Designing a minibinder against a putative acetyltransferase

The surface covered by the binder lay mainly on two helical stretches of a putative acetyltransferase from Dielma fastidiosa, where hydrophobic side chains sat among polar and charged ones. Every structure and outcome described here was computed, and none was tested by experiment.

Target sequence: METKRLILRKFAQRDLFDFFEYASQSDVGINAGWKPHVKISESFEILKNFIASDEILGIEEKASHKLIGSVGLHLDERFRRGIASRELGYVLNHDYWGHGYMSEAVSAVLYVGFVNMHLEIITCGHYPKNDRSRKVIEKNGFKYEGLIRHHSRLYTGEIMDLCQYSITREEYIQKK

Starting minibinder, 64 residues: MTAKELLRAIKSAIKAGDDDEFMSKFADFIDLTAPDNWKQFNGMSVEERKEYAKKVIDEYIDLN

Predicted structure:
């Protein structure tokens, strides 16, 4: 799947070092709730899971052919029964922040989710201080649902609330 | 695994056409021997990494 500047595609083994680059950045994984990678072999084990998965895509920048991030629609069955739903998650290489790339990628993935996968709702959340993610979520038409108190514990031990959002298929279609 | 053992595994994986094993042992090798130099492999194809590894194997065998 292509956008103006991006190719959203399955991960491949060649992505290892581009993946390790952003997975090892101190401010990328923590905003998505996971520990920065320290070893390349650690990244390869995760990359093998991504290659085998049908829930996550790599974000390639067309101009450089570089893998700069990941975006996925993950199963989340905790709150919904009998509803086709997925949770949106994403990360972007710090050096590529501030260019609208993540919003561009999210817009494409919403199309995949609602049109190709026939999802009825997509959810997404961000930690309270993550203004970049808030802007991406809001620009893509998600509606705020509320603050989930004590949603998760980071690898650092810190307890985090989650600002939760969703967008329904009907809302997505009306917005076109 | 030692550097020598990893290079032997890499050589065998290249010969067998086993890209998964090659990438696994290549990652271990870089972690062990050159953890600060991983950026040189950004943008390399799997085949380009194999060519790099073959050069390292040849040089390592000559020294040891």
């Amino acid at each position: 799947m292509e956008t103006k500047r991006l190719i959203l595609r399955k991960f491949a083994q060649r992505d290892l070092f581009d993946f390790f680059e952003y997975a090892s950045q101190s401010d990328v994984g923590i905003n998505a709730g996971w520990k920065p990678h320290v070893k390349i072999s650690e990244s390869f084990e995760i990359l093998k899971n991504f290659i085998a998965s049908d829930e996550i895509l790599g974000i390639e920048e067309k101009a450089s052919h570089k893998l700069i991030g990941s975006v996925g629609l993950h199963l989340d069955e905790r709150f919904r029964r009998g509803i086709a739903s997925r949770e949106l998650g994403y990360v972007l290489n710090h050096d590529y922040w501030g260019h609208g790339y993540m919003s561009e990628a999210v817009s494409a993935v919403l199309y995949v989710g609602f049109v190709n996968m026939h999802l009825e709702i997509i959810t997404c959340g961000h930690y309270p201080k993550n203004d970049r993610s808030r802007k991406v979520i809001e620009k893509n038409g998600f509606k705020y649902e509320g603050l989930i108190r004590h949603h998760s514990r980071l690898y650092t031990g810190e307890i985090m609330d989650l600002c939760q959002y969703s967008i329904t298929r009907e809302e997505y279609i009306q917005k076109k | 695994m030692t550097a020598k053992e990893l290079l032997r595994a890499i050589k065998s994986a290249i010969k067998a056409g086993d890209d998964d094993e090659f990438m696994s042992k290549f990652a271990d090798f870089i972690d062990l021997t050159a953890p600060d130099n991983w950026k040189q492999f950004n943008g390399m194809s799997v085949e380009e990494r194999k060519e790099y590894a073959k050069k390292v194997i040849d040089e390592y065998i000559d020294l040891n």

One stretch presented target Q13, R14, L16, F17, F20 and E21, and the other I40, S41 and F44. The binder's second helix reached both, using M23, S24, F26, A27, I30 and D31. The following loop gathered W38, F41 and N42 around target F17, and the third helix placed V46 and R49 against target R14. Each mutant was made from, and compared with, the best design so far, called the baseline.

W38Y, in the binder's loop, seemed favorable to binding in the prediction. Tyrosine kept the tryptophan's contacts with target F17, F20, E21 and I40, and neighboring binder K39 gained a contact with E21. The smaller ring may have let the loop settle more comfortably. This mutant became the baseline.

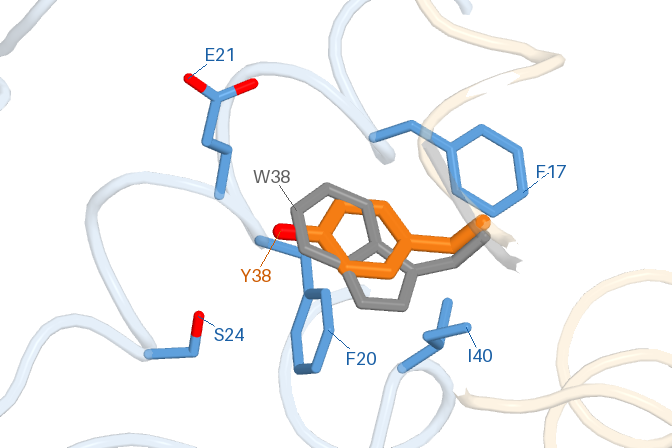
W38Y with target F17, F20, E21, S24 and I40, showing the old side chain in gray, the new one in orange and target residues in blue. Here and below, any dashes link polar atoms that lie close in one sampled model; some don't hold up in repeat predictions, and the text doesn't count them.

For F41V, in the same loop, predicted binding was far lower. The phenylalanine had rested against target F17, whereas the valine mutant could not be placed reliably on the target. A short, branched side chain probably could not replace the contact between two rings.

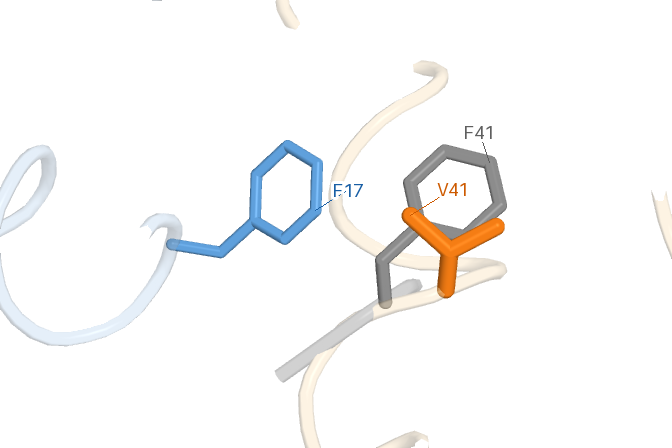
F41V with target F17.

The binder bearing D31N, in the second helix, was predicted to stick far worse than the baseline. Aspartate had touched target K39 and I40 and formed hydrogen bonds to S41 and to the backbone of I40 and S41. With asparagine, the binding arrangement was uncertain. Since the two are similar in size, the charge and paired acceptor oxygens of aspartate were probably what mattered.

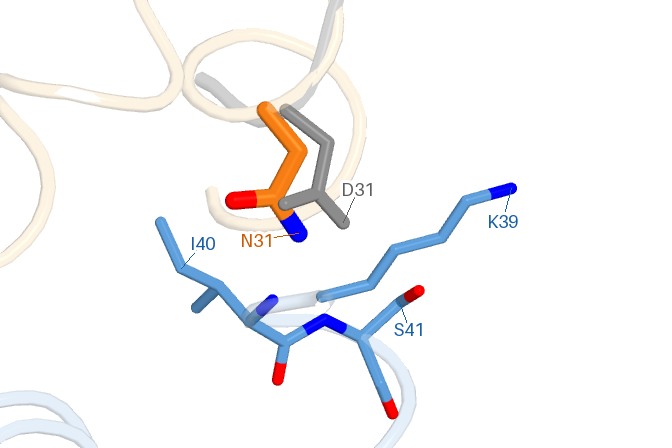
D31N, laid onto the earlier design's pose, with target K39, I40 and S41.

Given D20E, also in the second helix, the binder was expected to bind far better. Aspartate had made a hydrogen bond to target Q13, while glutamate lay against F44 and K48 instead. Its extra methylene plausibly supplied the reach to meet the ring and bring a negative charge near the lysine. The change joined W38Y in the baseline.

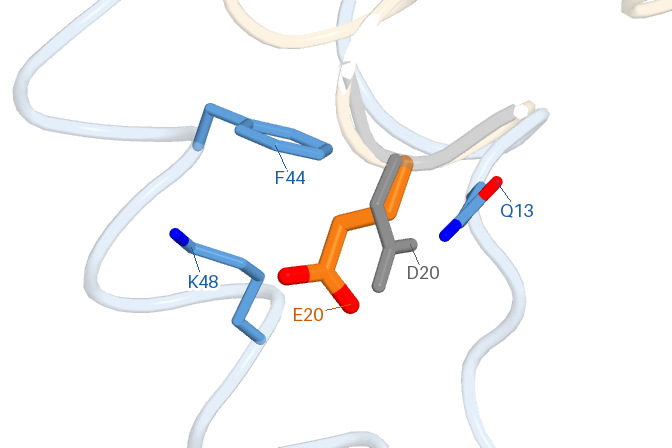
D20E with target Q13, F44 and K48.

Our model estimated that E20Y greatly diminished binding. Tyrosine still met target F44 and K48 and also touched Q13, so an added contact was no guarantee of improvement. The ring may have fitted poorly, and it offered the lysine no opposite charge. Glutamate stayed.

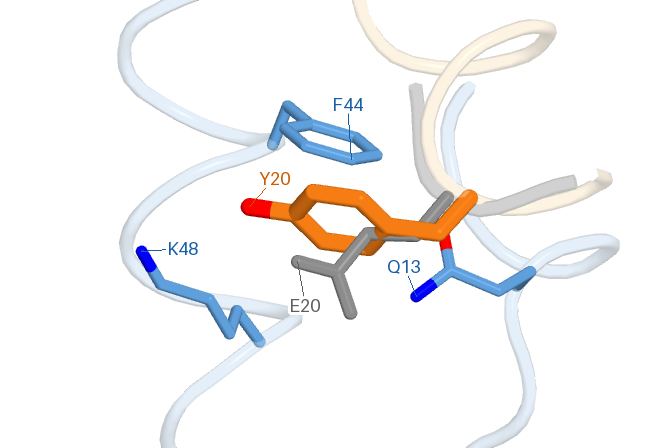
E20Y with target Q13, F44 and K48.

Placed in the baseline's loop, K39E appeared strongly unfavorable to modelled binding. The binder's lysine had touched target E21, and the mutant yielded no dependable complex. Repulsion between the two glutamates was a likely cause.

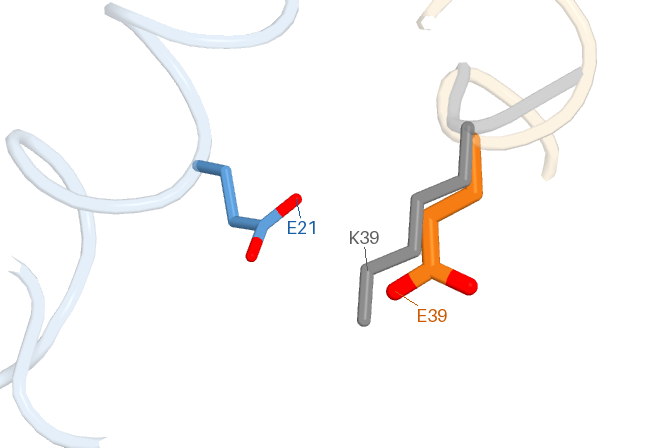
Binder K39E with target E21.

For F26W, in the second helix, computed binding was much lower. Phenylalanine had leaned on target F17, but tryptophan left the binder's position in doubt. The larger ring may have crowded the other binder residues around F17.

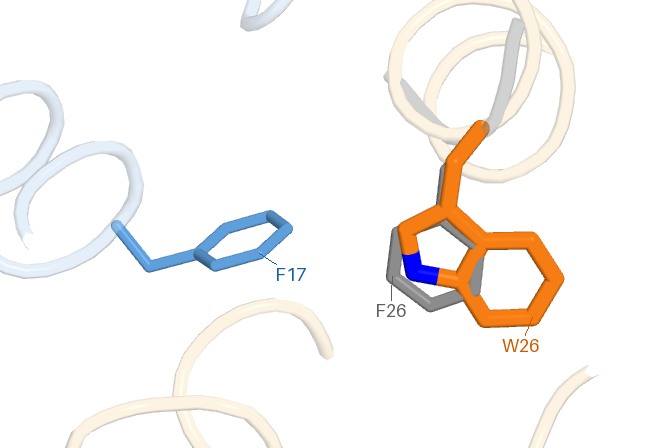
F26W with target F17.

The mutant carrying F41W was predicted to hold the target far less well than the baseline. Where binder F41 had met target F17, no trustworthy contact could now be assigned. Aromatic character alone seemed insufficient at this loop position, perhaps because space was limited.

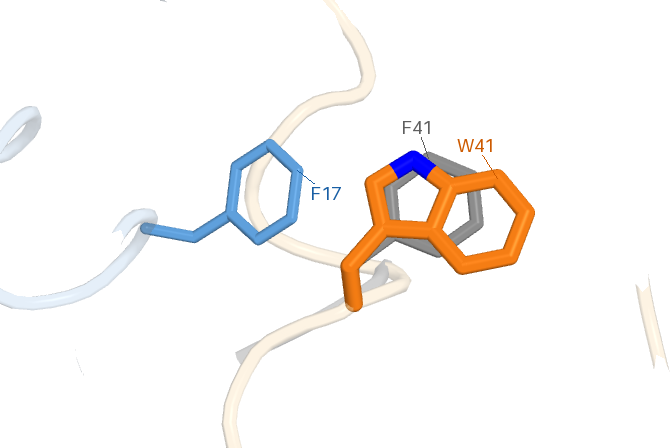
F41W with target F17.

With F26L, the binder was expected to bind much worse. Leucine still touched target F17, and binder I30 now did too, but binder M23, K39 and N42 lost their packing against target Q13, E21 and F17, respectively. Together with F26W, this suggested that the particular shape of phenylalanine helped seat the wider interface.

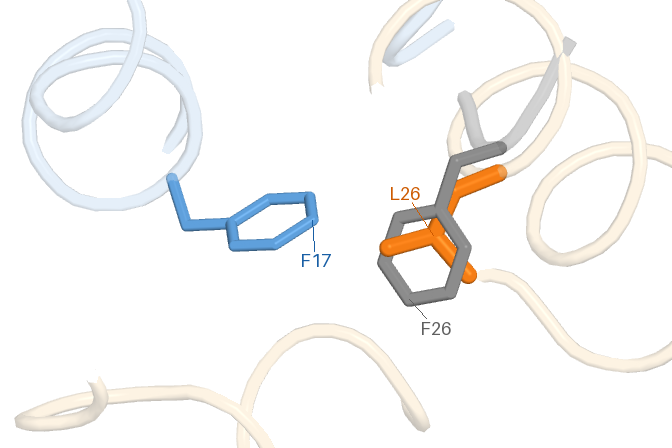
F26L with target F17.

The model estimated that F41L sharply weakened binding. The ring that had met target F17 was gone, and no reliable placement emerged. Valine, tryptophan and leucine had all fared badly despite being hydrophobic, which pointed to a need for a flat ring of phenylalanine's size. The baseline kept both F26 and F41.

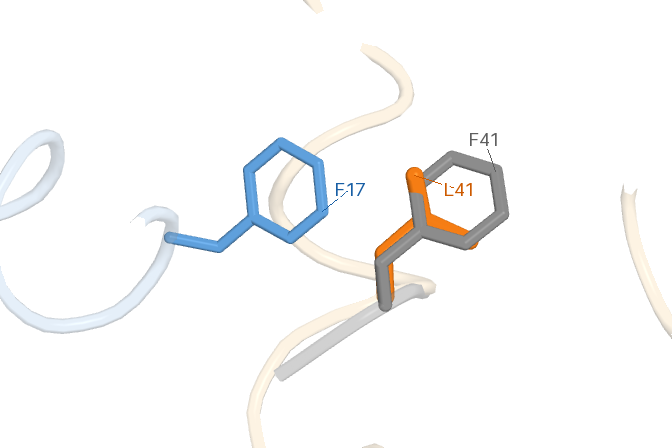
F41L with target F17.

N42Q, in the loop, looked highly favorable to predicted binding. Asparagine had lain against target F17 and, in this baseline, formed hydrogen bonds with D18 and E21. Glutamine kept these and added one to the backbone of F17. Meanwhile, binder M23, Y38 and K39 eased away from target Q13, I40 and E21, respectively. The longer amide may have improved hydrogen bond geometry enough to outweigh those losses. It was carried forward.

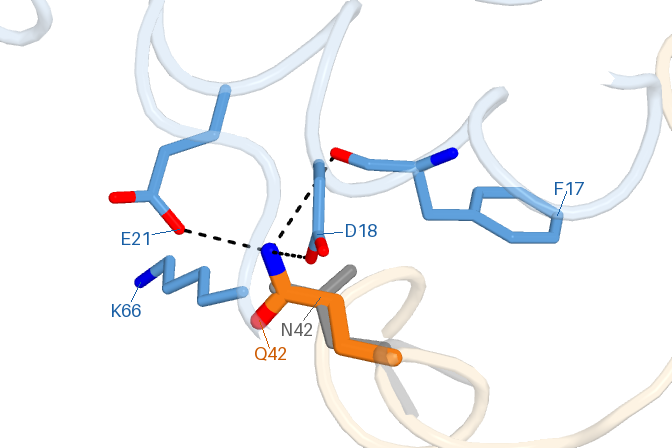
N42Q with target F17, D18, E21 and K66.

For R49F, in the third helix, predicted binding was higher. Phenylalanine gave up the arginine's hydrogen bond to the backbone of target R14 but stayed against R14 and F17, and binder M23 regained target Q13. A ring may have suited F17 better while removing a positive charge beside the target's arginine. This change also entered the baseline.

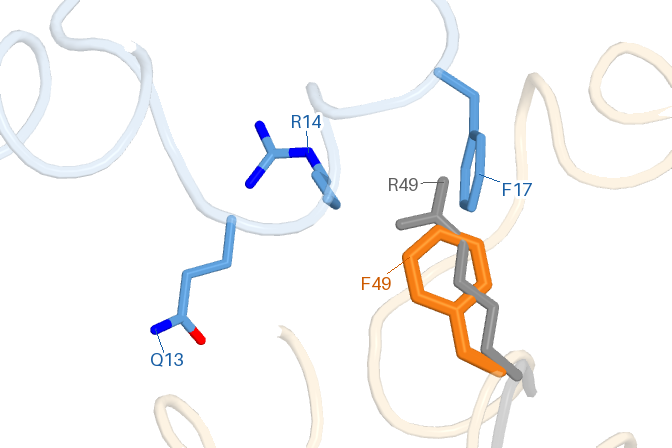
R49F with target Q13, R14 and F17.

The binder bearing A27N, in the second helix, was computed to stick far worse than the baseline. Alanine had sat against target I40 and S41. Asparagine reached F44 as well, while binder E20 lost its contact with that ring. A larger, polar side chain probably disturbed a close fit between the helices.

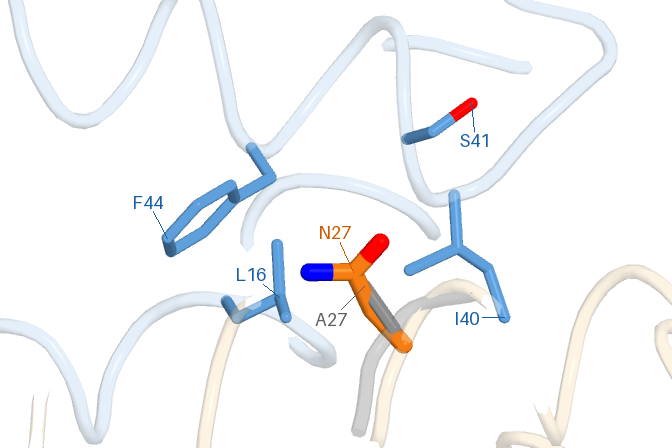
A27N with target L16, I40, S41 and F44.

Given E20T, the binder was expected to bind about as well as before. Threonine kept the contact with target F44, lost K48 and formed a hydrogen bond to Q13, an apparently even trade. A negative charge thus seemed dispensable, and reaching F44 without tyrosine's bulk may have mattered more. The baseline retained glutamate.

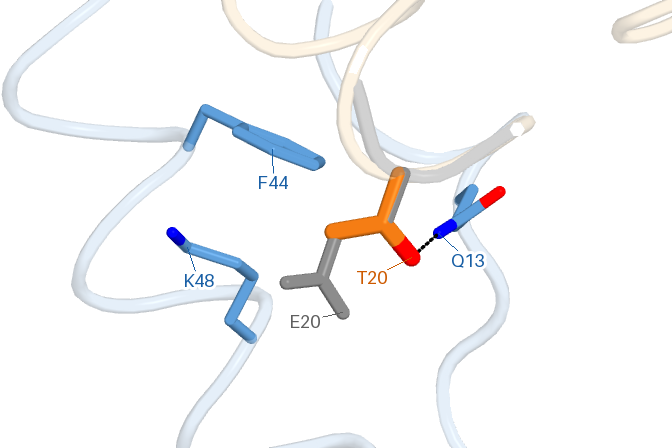
E20T with target Q13, F44 and K48.

Our model estimated that I30R, in the second helix, severely reduced binding. Isoleucine had rested on target I40, and with arginine the complex could not be modelled convincingly. A long, charged side chain was presumably a poor partner for that hydrophobic spot.

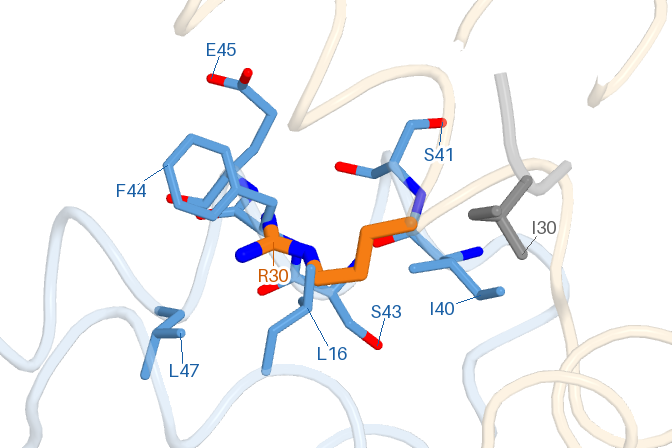
I30R, laid onto the earlier design's pose, with target L16, I40, S41, S43, F44, E45 and L47.

K39A, in the binder's loop, seemed inconsequential for predicted binding. By this stage the lysine only grazed target E21. Alanine made no lasting contact, while binder I30 picked up target F17. This suggested that the earlier K39E mutant had suffered more from gaining an acid than from losing the lysine, although the baselines differed. The change was not kept.

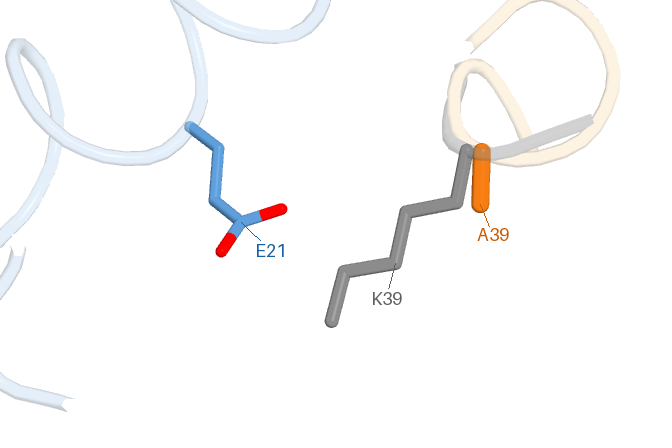
Binder K39A with target E21.

For A27E, modelled binding was far lower. Alanine's fit against target I40 and S41 gave way to an uncertain arrangement. As with asparagine, lack of room was a plausible reason, here perhaps compounded by burying a charge.

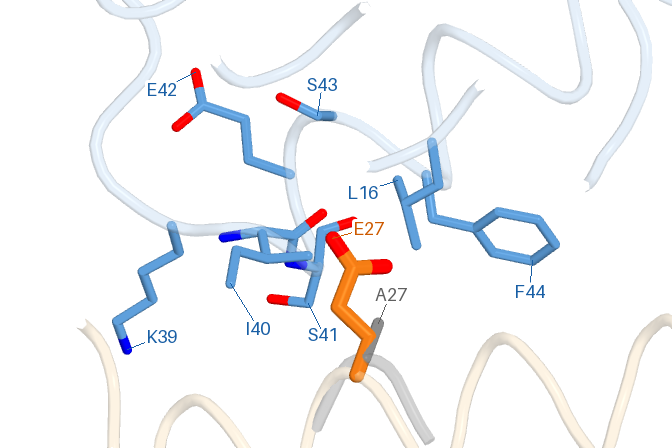
A27E, laid onto the earlier design's pose, with target L16, K39, I40, S41, E42, S43 and F44.

The best design overall combined W38Y, D20E, N42Q and R49F. It was predicted to bind far better than the starting design, and its interface was modelled with confidence.

Final sequence: MTAKELLRAIKSAIKAGDDEEFMSKFADFIDLTAPDNYKQFQGMSVEEFKEYAKKVIDEYIDLN

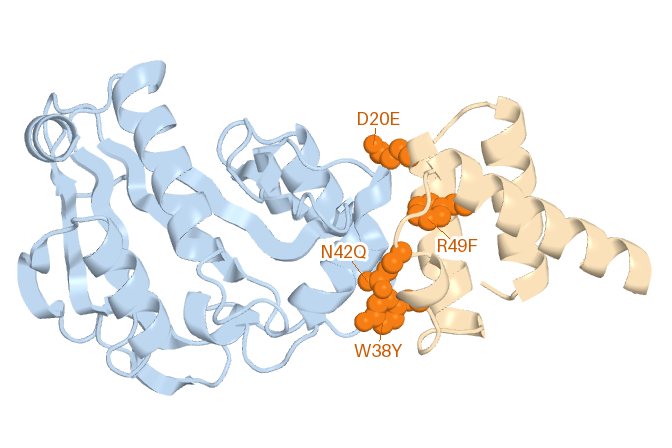
The whole final complex, with the target in pale blue, the binder in pale orange and side chains that differ from the start as orange spheres.

Taken together, the predictions favored an aromatic cluster around target F17, with phenylalanine at binder positions 26, 41 and 49 and tyrosine at 38. Beside it, they preferred glutamine at 42, within hydrogen bonding reach of target D18 and E21. Against target I40 and S41, they favored a small alanine at binder position 27, a hydrophobic isoleucine at 30 and an aspartate at 31 to accept hydrogen bonds. Binder position 20 did best with glutamate or threonine touching target F44, and 39 tolerated lysine or alanine.

The predictions argued against resizing the binder's phenylalanines at 26 and 41, putting larger polar residues at 27, placing arginine at 30, neutralizing 31, using aspartate or a bulky ring at 20, and setting an acid at 39 opposite target E21.